Biochemist: What are the two sequences?

Structural biologist: The target is a carrier domain-containing protein from Actinomycetes, possibly just one domain of it: MSTAQDPATGPRARLAGLISAAMDGQLATAEILTARGTLTELGVNSLALLRLADTLEDEYGVEIDLADPAFYQESIDSLAARLVTG

The starting design is a 91-residue minibinder: SRETREFLREHLEDMMEIQDFLREALEDGEVDEGDYEEKKELFEAVRQSIRAYMQREEDDEPVQAFLMLMFNDLEELQEMFDEIERRMRSQ

Predicted complex (target, then binder):
Amino acid sequence: MSTAQDPATGPRARLAGLISAAMDGQLATAEILTARGTLTELGVNSLALLRLADTLEDEYGVEIDLADPAFYQESIDSLAARLVTG
Amino acid sequence: SRETREFLREHLEDMMEIQDFLREALEDGEVDEGDYEEKKELFEAVRQSIRAYMQREEDDEPVQAFLMLMFNDLEELQEMFDEIERRMRSQ
């Protein structure tokens, strides 16, 4: 249960904000937070995925392979979990 | 592969340049014809390159899935080109 998260922010909330920015605000952070499904099912297109990948590499110090389906076919929960542990 | 990662990023960057140009042109209602022709040539080259790459990489299903996302974005860019041309002809 994720109710033990910091009431101000959580890793899922931060990721949702970054996704919203990558989409140029086409979905608000709150809409993304309540969403289920993969990034592409939410309407994140290939150009938004490039922006998101660049942002995540800068913010988390990771390397993102756009050819790796784990990135663009993940749920928000799964992606957030990987970024926190990795 | 490294070649695939570089291919995808390079072509997406070109597509983003094209998208930024088209969005600005649609917002402004004006477009320089020389810049337009340059971007249209880039768009056609990128589209052909992606199509050829899709045909060569038939065995890599994850890469194929991502290339399909790119191709969908190319179709949206084509619609933006078409809209600009319609506006130019109606003037």

Every structure and effect here comes from prediction, with no binding measurements behind it.

Biochemist: Where does the binder sit?

Structural biologist: Its helices 1 and 3 cover a hydrophobic patch that includes target L47, L49, L50, L66 and Y72. Around it lie the target's polar N45 and S46, basic R51, and acidic D54, E57 and D65.

Biochemist: Binder E13, in helix 1, only grazes target L50. Is E13L a predicted improvement?

Structural biologist: No, it's on par. The leucine packs against L50, but binder R9 loses its salt bridge to target E57, perhaps cancelling the gain. We keep the starting design.

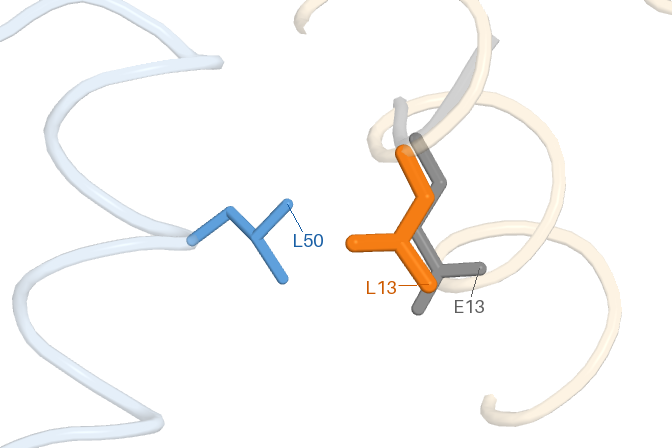
E13L beside target L50, with the old side chain gray, the new one orange and target residues blue. In every panel, a dashed line is a polar contact in that particular model; the discussion ignores those that don't recur across predictions.

Biochemist: Binder R9, in helix 1, touches target L50, pairs with D54 and E57, and hydrogen-bonds to the I64 backbone. F66, in helix 3, rests against target S46, L49, L66 and Y72. Does R9P/F66G sacrifice binding strength?

Structural biologist: Yes, predicted strength is sacrificed. Proline meets target L66 and A67 without the polar bonds, and glycine makes no lasting contact. Both also tend to destabilize helices, so either could be responsible.

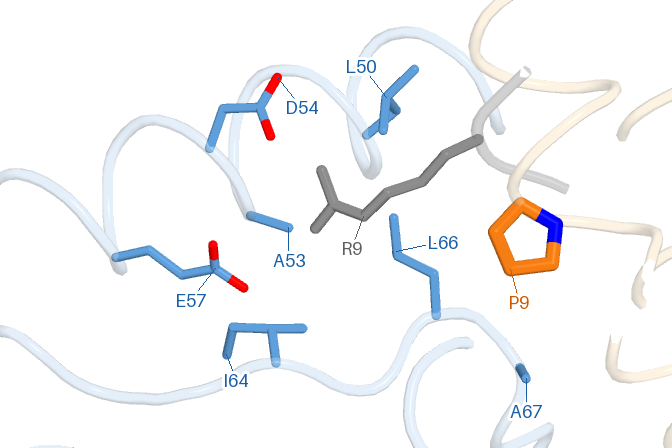
R9P with target D54, E57, I64, L66 and A67.

Biochemist: Binder L12, in helix 1, sits against target S46, L47 and L50, while E13 skims L50. Would ordering L12Y/E13A give me a better binder?

Structural biologist: No, a far worse one is predicted. The binder finds no reliable placement, so I can't describe new contacts. Tyrosine may be too bulky, though this pair doesn't isolate it.

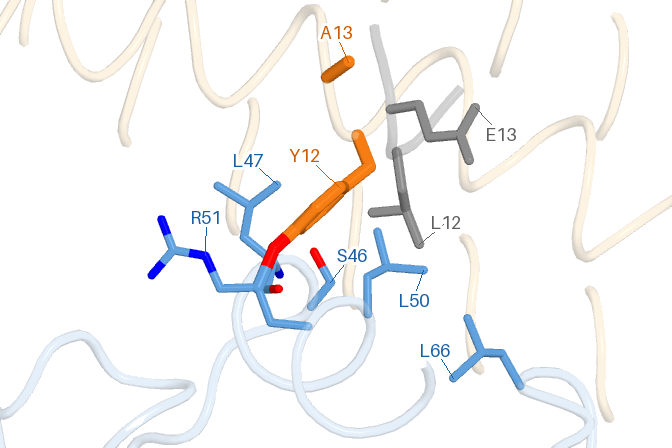
L12Y/E13A near target S46, L47 and L50.

Biochemist: Weaker or stronger with L12F alone, at that same spot?

Structural biologist: Much weaker, by prediction, and again the placement is uncertain. Phenylalanine is hydrophobic too, so the likely problem is fitting a large, rigid ring into leucine's space.

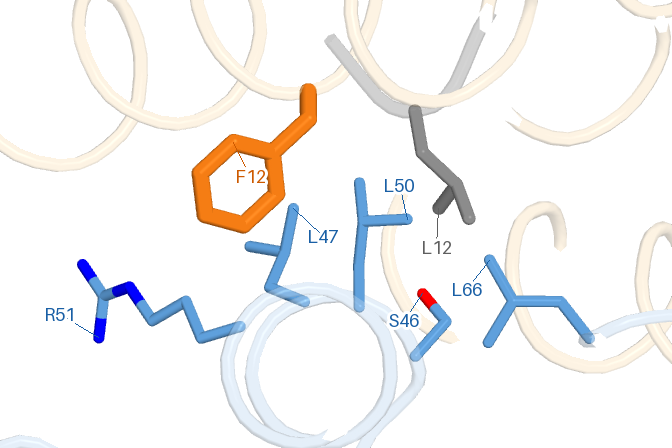
L12F near target S46, L47 and L50.

Biochemist: Binder P62, in helix 3, touches target P69, and its backbone hydrogen-bonds to Y72. E13 still just brushes L50. Which way does E13R/P62D shift affinity?

Structural biologist: Upward; predicted affinity rises. R13 forms a salt bridge with target D54, while D62 keeps the P69 contact without the hydrogen bond. A positive charge plausibly suits that acidic edge, but I can't divide the credit. Both mutations carry forward.

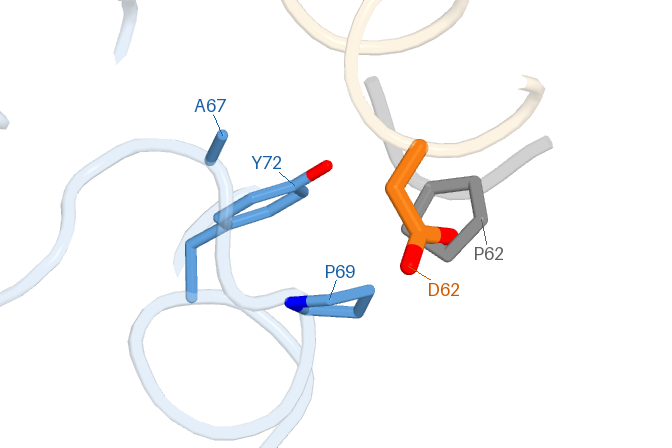
P62D with target A67, P69 and Y72.

Biochemist: Can R9L out-bind this new best design, replacing the arginine that bonds to target D54, E57 and the I64 backbone?

Structural biologist: No, it falls far short in the prediction. Leucine packs against target L66 but can make none of those bonds. With only one mutation here, the case for arginine's polar network is strong.

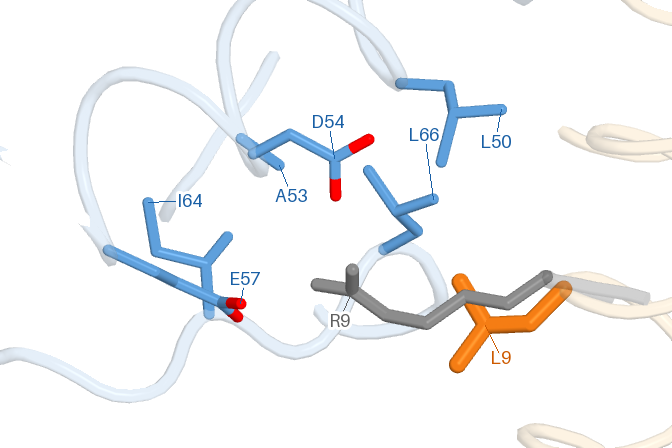
R9L with target D54, E57, I64 and L66.

Biochemist: Binder M16, in helix 1, now lies against target L50 and R51. Is M16I an improvement?

Structural biologist: No, it's predicted to be on par. Isoleucine touches target L47 and R51, and binder M15 also reaches L47. Either hydrophobic shape seems acceptable, and M16 stays.

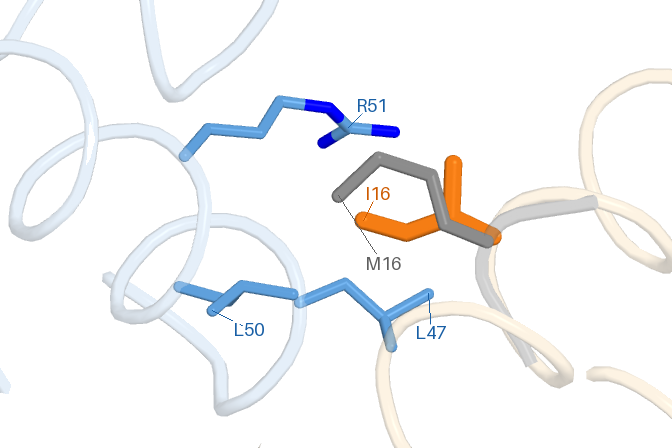
M16I with target L47, L50 and R51.

Biochemist: Binder R23, further along helix 1, pairs with target D24 but sits near the like-charged R51. Does R23D sacrifice strength?

Structural biologist: No, predicted strength is preserved. Aspartate makes no persistent target contact. Losing an attraction and a repulsion together may balance out, so R23 remains.

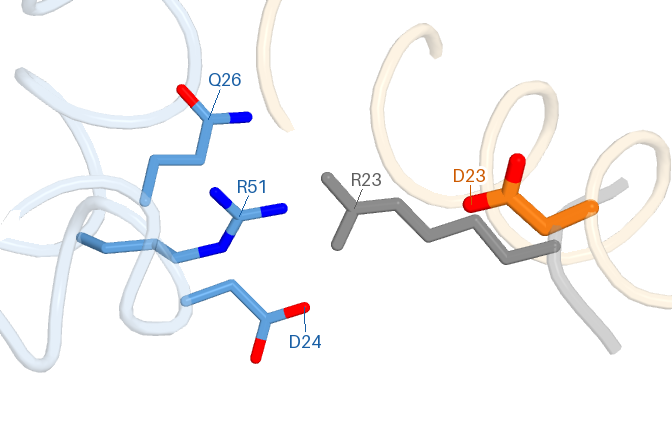
R23D with target D24, Q26 and R51.

Biochemist: Binder D73, in helix 3, hydrogen-bonds to target N45 and S46, and to the backbone of S46 and L47. Would ordering D73L get me a better binder?

Structural biologist: No, the prediction is a far worse binder. Leucine only packs against L47. Backbone amides at the start of a helix welcome an acceptor such as a carboxylate, and leucine probably leaves this polar spot unsatisfied.

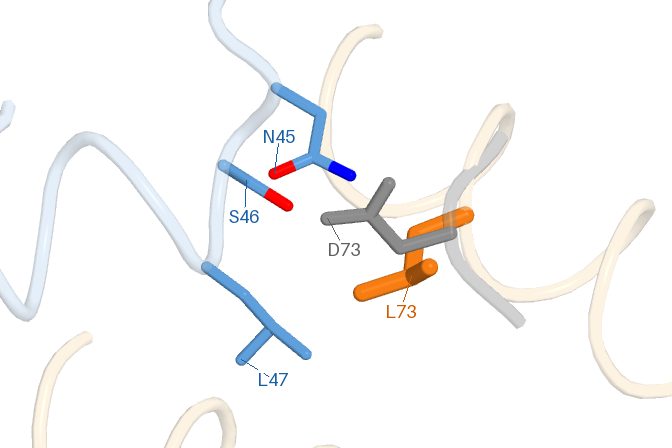
D73L with target N45, S46 and L47.

Biochemist: Binder R5, early in helix 1, pairs with target E63 and leans on D65. Weaker or stronger with R5K?

Structural biologist: Neither, as modelled. Lysine keeps the D65 contact without the salt bridge, suggesting that bridge adds little. The best design so far is unchanged.

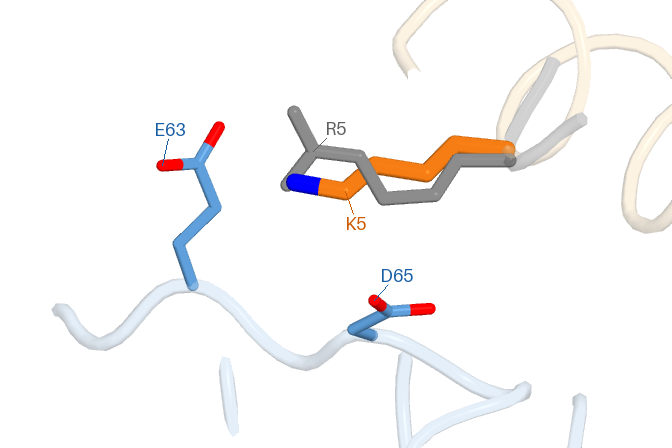
R5K with target E63 and D65.

Biochemist: Which way does M16L/D73P move affinity? It replaces the methionine on target L50 and R51 and the aspartate bonded to N45, S46 and L47.

Structural biologist: Downward; predicted affinity drops sharply. The binder shifts, with L16 on target L47 and R51, and P73 on S46 and L47. The hydrogen bonds from position 73 vanish, as does binder R9's bond to target I64. Given D73L, I suspect the proline, although M16L isn't tested alone.

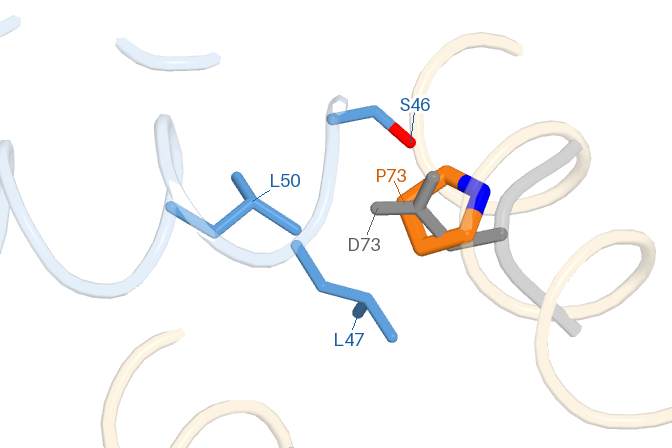
D73P with target S46, L47 and L50, the old binder overlaid on the new pose.

Biochemist: Can R9K/F66I out-bind the best design so far? R9 holds target D54, E57 and I64, and F66 covers target S46, L49, L66 and Y72.

Structural biologist: No, it's predicted to fall short. Lysine touches target L66 but makes none of arginine's bonds, despite its charge. Isoleucine reaches only target A67 and Y72. Shorter reach at either position could explain the loss.

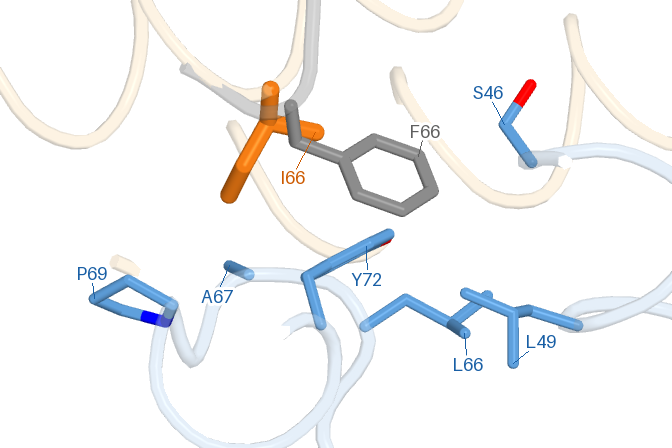
F66I with target S46, L49, L66, A67 and Y72.

Biochemist: Is R23Q an improvement, putting a neutral residue where arginine pairs with target D24 near R51?

Structural biologist: No, the prediction is level. Glutamine holds no regular contact with the target. Positive, negative and neutral residues all fare alike, so this position looks peripheral. We keep R23.

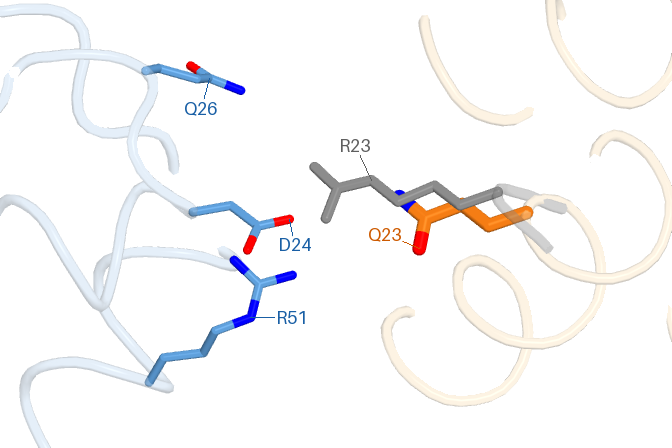
R23Q with target D24, Q26 and R51.

Biochemist: Binder L12 currently contacts target S46 and L50. Does L12Q sacrifice strength?

Structural biologist: Yes, a great deal of predicted strength. Glutamine keeps only L50, and binder R13 loses its bridge to target D54. A polar amide is probably costly to bury on this hydrophobic surface.

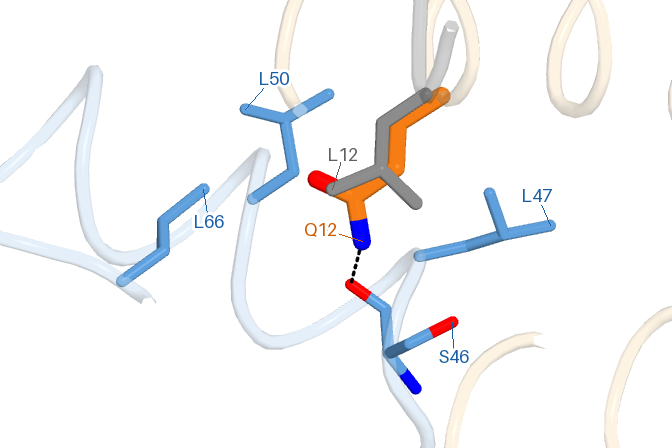
L12Q with target S46, L47 and L50.

Biochemist: Would ordering L12I, changing that same leucine, give me a better binder?

Structural biologist: No, an equivalent one is expected. Isoleucine contacts target S46, L47 and L50, though binder D73 loses its bond to the L47 backbone. Together, these variants suggest the position needs a medium-sized aliphatic side chain. L12 stays.

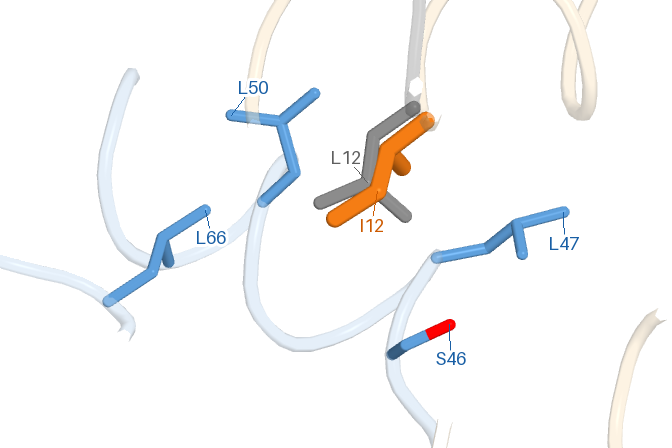
L12I with target S46, L47 and L50.

Biochemist: Binder A65, in helix 3, hardly reaches target Y72, and R9 has its bonds to D54, E57 and I64. Weaker or stronger with R9V/A65V?

Structural biologist: Weaker, in the prediction. V9 packs against target L66 and A67, and V65 merely grazes target Q73. Losing arginine's network again is the likeliest cause, though A65V can't be judged separately.

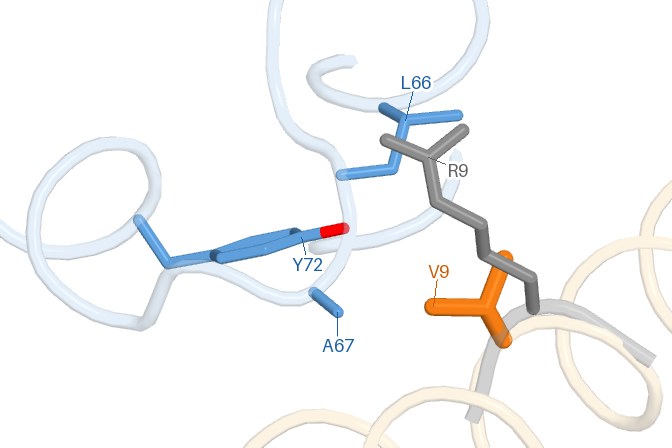
R9V with target L66, A67 and Y72, the old binder overlaid on the new pose.

Biochemist: Binder T4, near the start of helix 1, has no consistent target contact. Which way does T4R shift affinity?

Structural biologist: Upward; computed affinity rises. Arginine forms a salt bridge with target D65 and packs against A67. Its length and charge apparently extend the interface to a loop that threonine couldn't engage. T4R joins the best design so far.

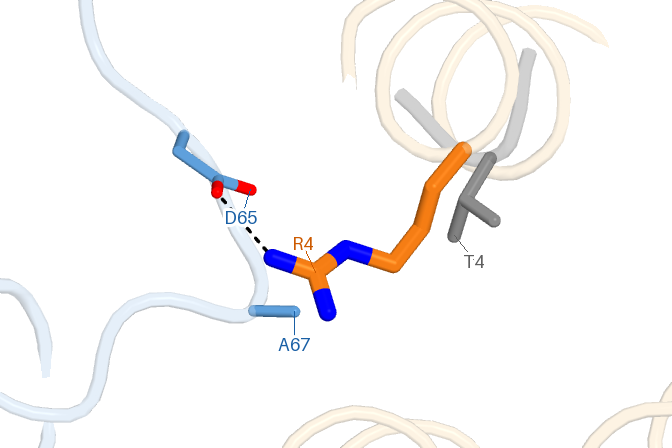
T4R with target D65 and A67.

Biochemist: Next door, binder R5 still pairs with target E63 and touches D65. Can R5N out-bind that design?

Structural biologist: Yes, it's predicted to. Asparagine keeps the D65 contact and hydrogen-bonds to the backbone of target I64 and L66. Binder R9 also gains contact with target L66, and binder V63 with A67. The short amide seems to suit the loop's backbone, outweighing the lost salt bridges from binder positions 5 and 13. R5N is kept.

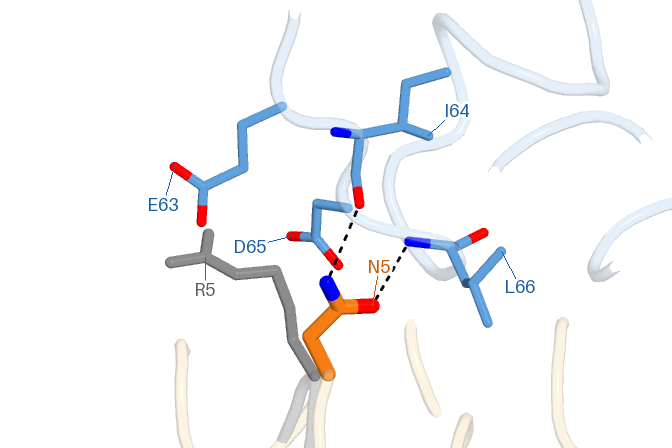
R5N with target E63, I64, D65 and L66.

Biochemist: Is D73E an improvement, lengthening the acid that bonds to target N45, S46 and the S46 and L47 backbone?

Structural biologist: No, it's on par as modelled. Glutamate retains only the packing and hydrogen bond with N45. Keeping a carboxylate here may matter more than the exact bonds, though the contacts don't fully explain the tie. D73 stays.

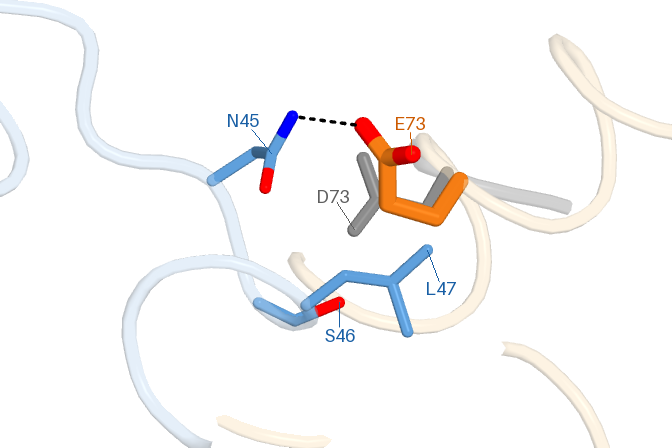
D73E with target N45, S46 and L47.

Biochemist: Which design is best overall?

Structural biologist: The one carrying T4R/R5N/E13R/P62D: SRERNEFLREHLRDMMEIQDFLREALEDGEVDEGDYEEKKELFEAVRQSIRAYMQREEDDEDVQAFLMLMFNDLEELQEMFDEIERRMRSQ

It is predicted to bind far better than the start, with a confidently modelled interface.

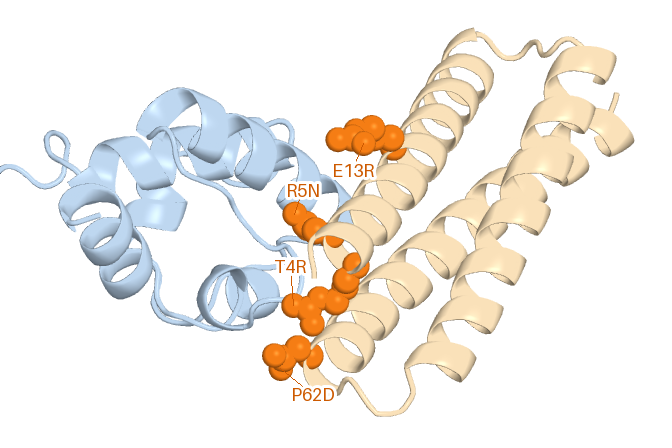
The final complex, with the target pale blue, the binder pale orange and side chains that differ from the start as orange spheres.

Biochemist: So what does this target want from a binder?

Structural biologist: The predictions favor a hydrophobic center with well-placed polar partners around it. Binder position 12 wants leucine or isoleucine against target S46, L47 and L50, and 16 accepts methionine or isoleucine. F66 covers target L49, L66 and Y72 and looks worth keeping, although it is never changed alone.

Around that center, they favor arginine at binder position 9 for target D54, E57 and I64, and an acid at 73 beside target N45. Arginine at 4 and asparagine at 5 engage the target loop from I64 to A67. E13R/P62D helps as a pair, though R13's salt bridge is absent from the final model, and position 23 is tolerant. Avoid aromatic rings or glutamine at 12, nonpolar residues at 73, and replacing R9.